Nanobody variants against a DksA/TraR zinc finger protein

The target is a bacterial DksA/TraR C4-type zinc finger protein, or possibly one domain of it. The site is a mostly helical surface, bordered by loops, that mixes hydrophobic side chains with polar and charged ones.

Target sequence: MDELTETQLAELLADLKRLKAELEDMLHESASRTTTVHLDQSAVGRVSRIDAIQQQKMAQAERTRAQARLIRVLQALKWAHDDEYGDCKLCGEPIGFKRLKARPESPFCVPCASKMEAR

Starting nanobody sequence: EVQLVESGGRLVRTGGSLRLSCAASGYTVGSYPHGWFRQAPGKEREVVAAVSGGGSGTWYADSVKGRFTISRDNAKNTVYLQMNSLKPEDTAVYYCARINVLGDSDTLRGLLDYWGQGTQVTVSS

Everything said here about structures and binding comes from computational prediction rather than measurement. Numbering runs sequentially along each chain and follows no antibody scheme. Each variant makes one swap in the binder and is ranked against the baseline, meaning the best design up to that point.

The first variant has leucine in place of Val101 in CDR3. The valine rests against the target's Ile71, Arg72, Gln75 and Trp79, and its backbone hydrogen-bonds to Arg72. The swap is predicted to worsen binding. No reliable bound structure emerges, but leucine is longer and branches farther from the backbone, so it may fit poorly among these neighbors. Val101 stays.

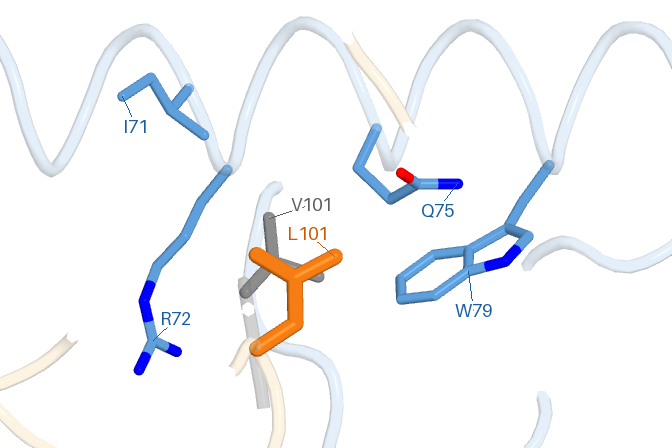
Leucine (orange) in place of Val101 (gray), with target residues Ile71, Arg72, Gln75 and Trp79 in blue. The close-ups each come from a single predicted structure, whose polar contacts are dashed; the text counts only contacts that most of the models share.

Tryptophan in place of Ser105 alters a CDR3 residue whose backbone also hydrogen-bonds to target Arg72. With this swap, the binder is expected to bind less tightly. Its placement on the target is uncertain. The bulky indole may keep the loop from settling around the arginine, and the baseline keeps serine.

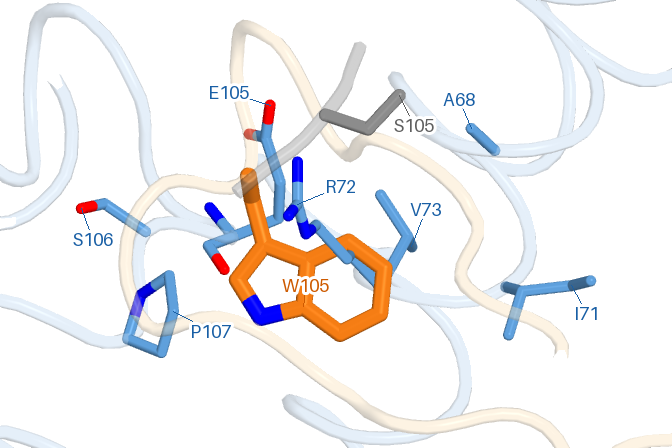
Tryptophan in place of Ser105, overlaid on the baseline pose near target Ala68, Ile71, Arg72 and Pro107.

Farther along CDR3, arginine goes in place of Leu108, which lies against target Gln67 and shares a backbone-to-backbone hydrogen bond with Thr64. The prediction marks this variant as affinity-lowering. It yields no trustworthy contacts, though a positive charge may be unwelcome on a stretch of target that carries Arg63 and Arg65. Leucine is retained.

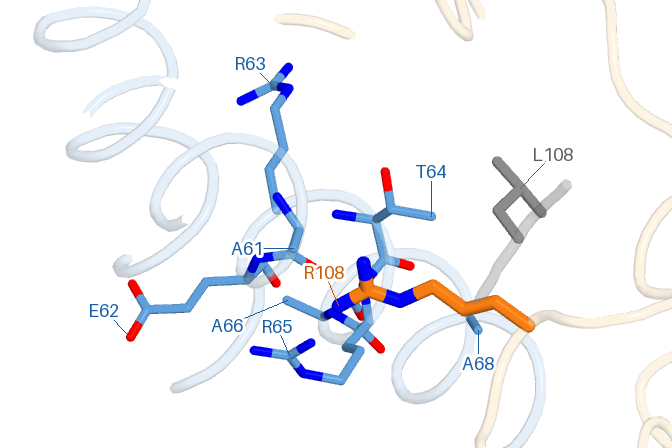
Arginine in place of Leu108, overlaid on the baseline pose near target Arg63, Thr64, Arg65 and Ala68.

In CDR2, serine goes in place of Gly53, whose backbone hydrogen-bonds to target Gln75. In the model, this swap seems highly favorable to binding. Serine keeps the backbone bond and adds a side-chain hydrogen bond to the same glutamine. The hydroxyl suits the glutamine's amide, and replacing a flexible glycine may also steady the loop. Ser53 joins the baseline.

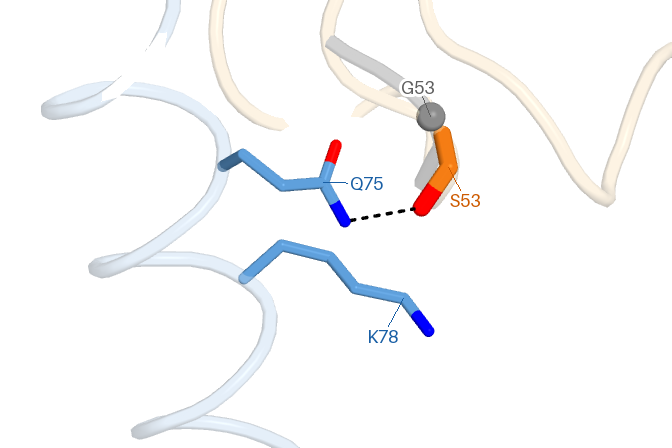
Serine in place of Gly53, with target Gln75 and Lys78.

Next door, arginine goes in place of Gly54, which only grazes target Lys78. Predicted binding worsens sharply, and the complex cannot be modelled with confidence. Repulsion between the arginine and the lysine is a plausible cause. Gly54 stays.

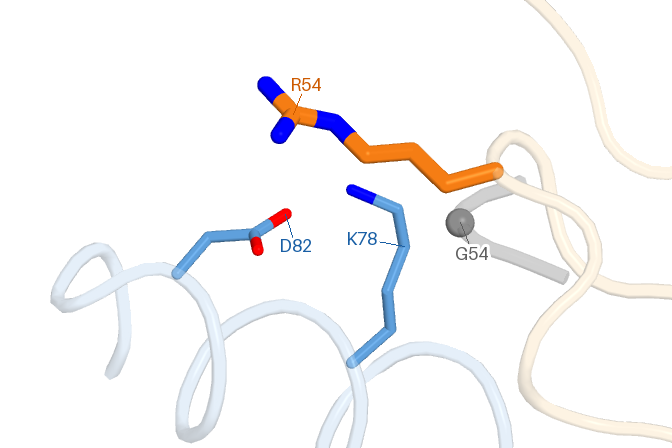
Arginine in place of Gly54, with target Lys78 and Asp82.

Consider proline in place of Gly103, a CDR3 residue that hydrogen-bonds through its backbone to target Arg72. This swap is predicted to worsen binding greatly, leaving no dependable pose. Proline restricts backbone angles and has no amide hydrogen, so it may disrupt a turn that needs a small, flexible residue. The baseline is unchanged.

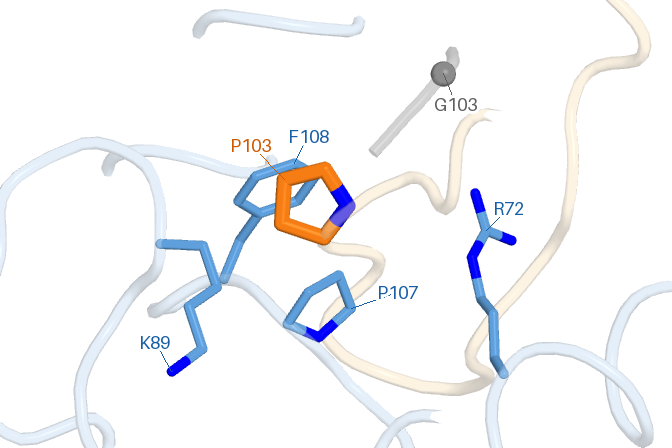
Proline in place of Gly103, overlaid on the baseline pose near target Arg72, Lys89, Pro107 and Phe108.

Isoleucine in place of Gly103 changes the same backbone partner of target Arg72. With it, the binder is expected to bind far less tightly, and its contacts cannot be assigned. Since isoleucine keeps the amide hydrogen, the problem it shares with proline is more likely bulk or restricted backbone geometry. Glycine remains.

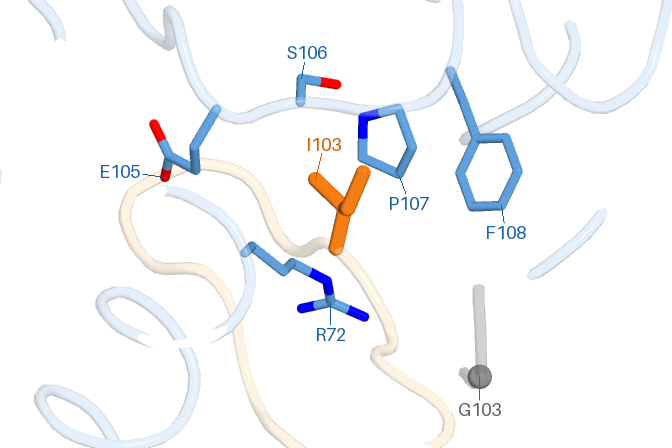
Isoleucine in place of Gly103, overlaid on the baseline pose near target Arg72, Glu105, Pro107 and Phe108.

Back in CDR2, tyrosine goes in place of Gly57, which makes only glancing contact with target Leu74. This variant is computed to be affinity-enhancing. The tyrosine lies across the target's Leu74, Leu77 and Lys78. Its ring probably covers nonpolar surface on the leucines and the lysine's hydrocarbon stem that glycine leaves exposed. Tyr57 is carried forward with Ser53.

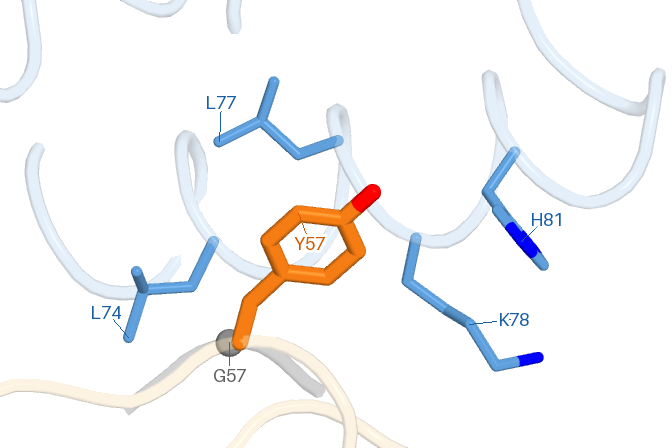
Tyrosine in place of Gly57, with target Leu74, Leu77, Lys78 and His81.

Leucine in place of Val101 returns on this baseline, where the valine still contacts target Ile71, Arg72, Gln75 and Trp79. Here the swap seems strongly unfavorable to predicted binding. Again no convincing pose results. The preference for valine appears to be local, since it persists after the CDR2 changes, and Val101 is kept.

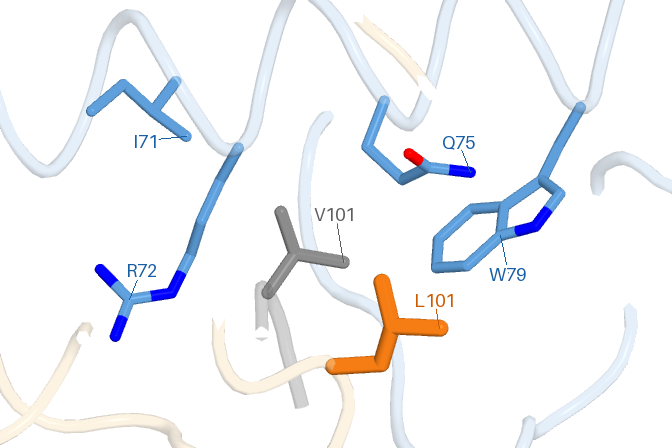
Leucine in place of Val101, with target Ile71, Arg72, Gln75 and Trp79.

Glutamate in place of Gly54 revisits the CDR2 position that brushes target Lys78. Predicted binding holds about level. The glutamate now packs against Lys78, as does the binder's Ser52, but no salt bridge appears. The added contact may be offset by the cost of ordering and partly desolvating the glutamate. Because a long side chain can fit here, arginine's result more likely reflects charge than size alone. The baseline keeps Gly54.

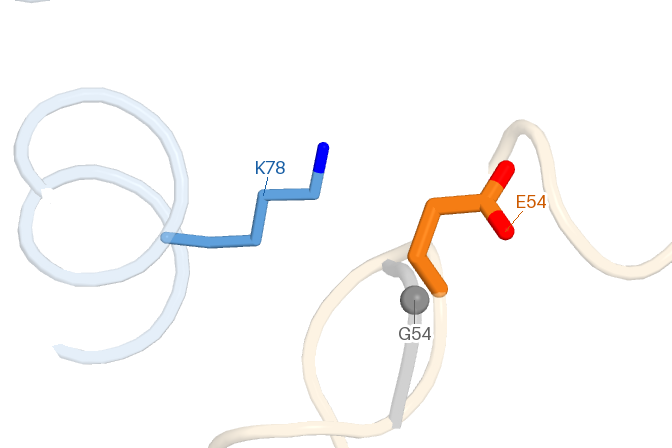
Glutamate in place of Gly54, with target Lys78.

Consider tryptophan in place of Ile99, the CDR3 residue that sits against target Ile71. The swap is predicted to weaken binding greatly. The bound arrangement is unresolved, but a broad, rigid indole is probably too large for this contact between aliphatic side chains. Ile99 stays.

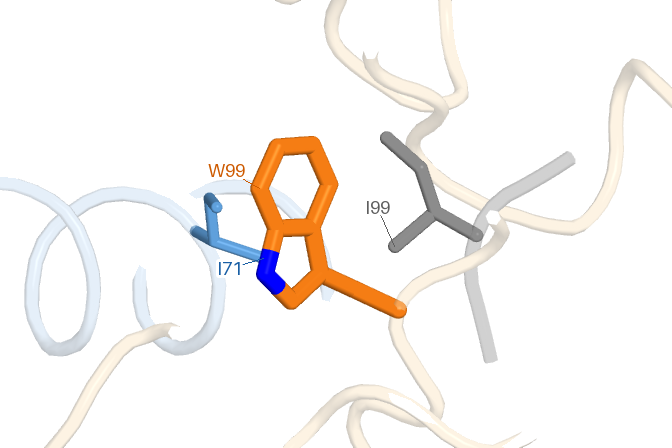
Tryptophan in place of Ile99, with target Ile71.

Phenylalanine in place of Leu108 changes the CDR3 residue that touches target Gln67 and hydrogen-bonds to the backbone of Thr64. With it, the binder is expected to bind less tightly. The ring keeps the Gln67 contact and reaches target Ile71, but the backbone bond is lost, perhaps because the loop shifts to make room. Taken with arginine's result, this suggests that a moderately sized aliphatic side chain fits better. Leucine remains.

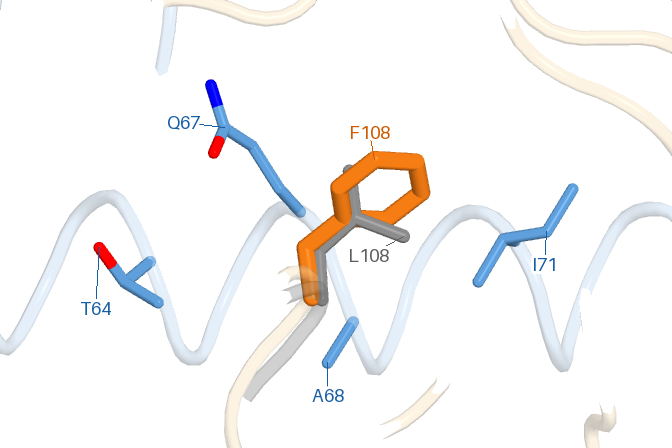
Phenylalanine in place of Leu108, with target Thr64, Gln67, Ala68 and Ile71.

Isoleucine in place of Gly103 also recurs, now with Tyr57 present and the glycine backbone still bonded to target Arg72. The prediction classes this variant as strongly affinity-lowering and gives no credible complex. Extra packing in CDR2 apparently cannot compensate for a crowded or strained CDR3, so Gly103 stays.

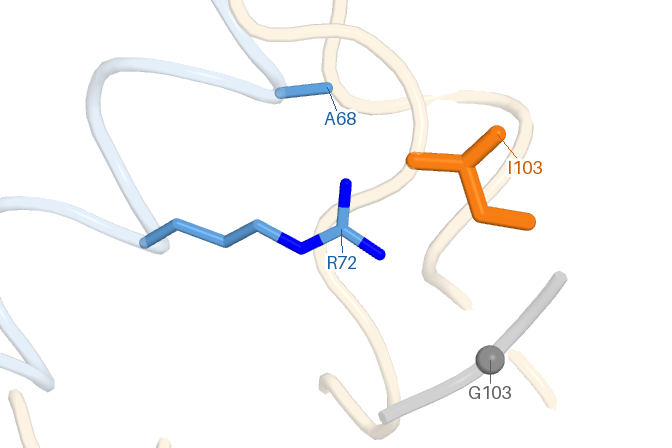
Isoleucine in place of Gly103, overlaid on the baseline pose near target Ala68 and Arg72.

At the start of CDR2, leucine goes in place of Ala50, which scarcely reaches target Ile71 and Leu74. Placed in the baseline, this swap seems favorable to modelled binding. The leucine packs against Ile71, probably filling a hydrophobic gap that alanine's methyl group leaves open. Leu50 joins the baseline.

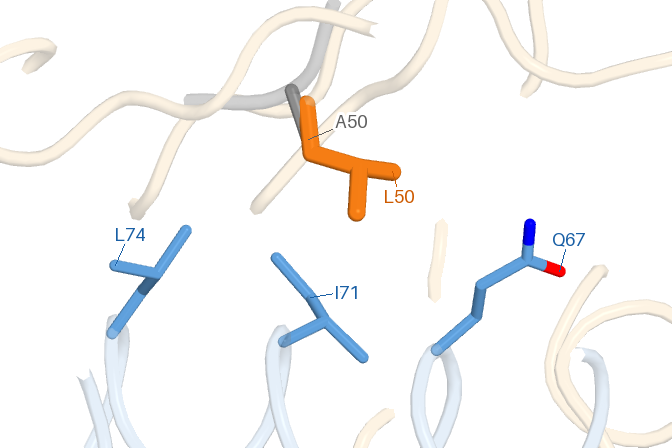
Leucine in place of Ala50, with target Gln67, Ile71 and Leu74.

Asparagine in place of Ile99 puts a polar group where CDR3 meets target Ile71. Predicted binding worsens greatly. The asparagine still touches Ile71, but the binder's Pro33 moves from Ile71 to target Gln75, and its Ser52 and Tyr57 lose contact with target Leu74. Framework Glu44 gains a contact with target Gln60 and a salt bridge to Arg63. An amide likely pairs poorly with the hydrophobic patch and lets the binder shift. With tryptophan's result, this suggests that both size and nonpolar character matter here. Ile99 is retained.

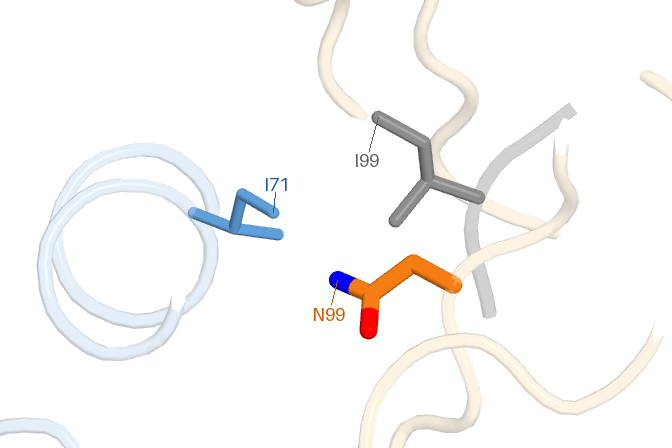
Asparagine in place of Ile99, with target Ile71.

The best design of the series carries Leu50, Ser53 and Tyr57, all in CDR2, and ranks far above the start in predicted binding, with a confidently modelled interface.

Final sequence: EVQLVESGGRLVRTGGSLRLSCAASGYTVGSYPHGWFRQAPGKEREVVALVSSGGSYTWYADSVKGRFTISRDNAKNTVYLQMNSLKPEDTAVYYCARINVLGDSDTLRGLLDYWGQGTQVTVSS

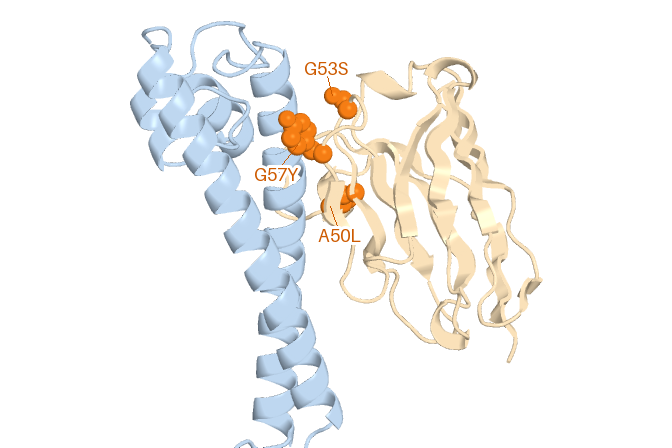
The whole final complex, with the target pale blue, the binder pale orange and the changed side chains Leu50, Ser53 and Tyr57 as orange spheres.

The predictions favor a binder that covers the target helix from Gln67 to Lys78 with closely fitted side chains. Target Ile71 is met by the binder's nonpolar Pro33, Leu50 and Ile99. In CDR2, a small hydrogen-bonding residue at 53 suits target Gln75, and an aromatic ring at 57 suits Leu74, Leu77 and Lys78. In CDR3, the favored residues are a compact valine at 101, glycine at 103 and a small serine at 105, whose backbones all bond to target Arg72, along with leucine at 108 against Gln67. The binder's Trp59, Asp62 and Leu102 extend the interface to a neighboring helix and the loops, though no variant tests them.

The predictions disfavor added bulk at binder positions 99, 101, 103 and 105, a polar residue at 99, arginine or phenylalanine at 108, and a positive charge at 54 beside target Lys78. The room for larger side chains appears to lie in CDR2, provided their chemistry matches the surface they face.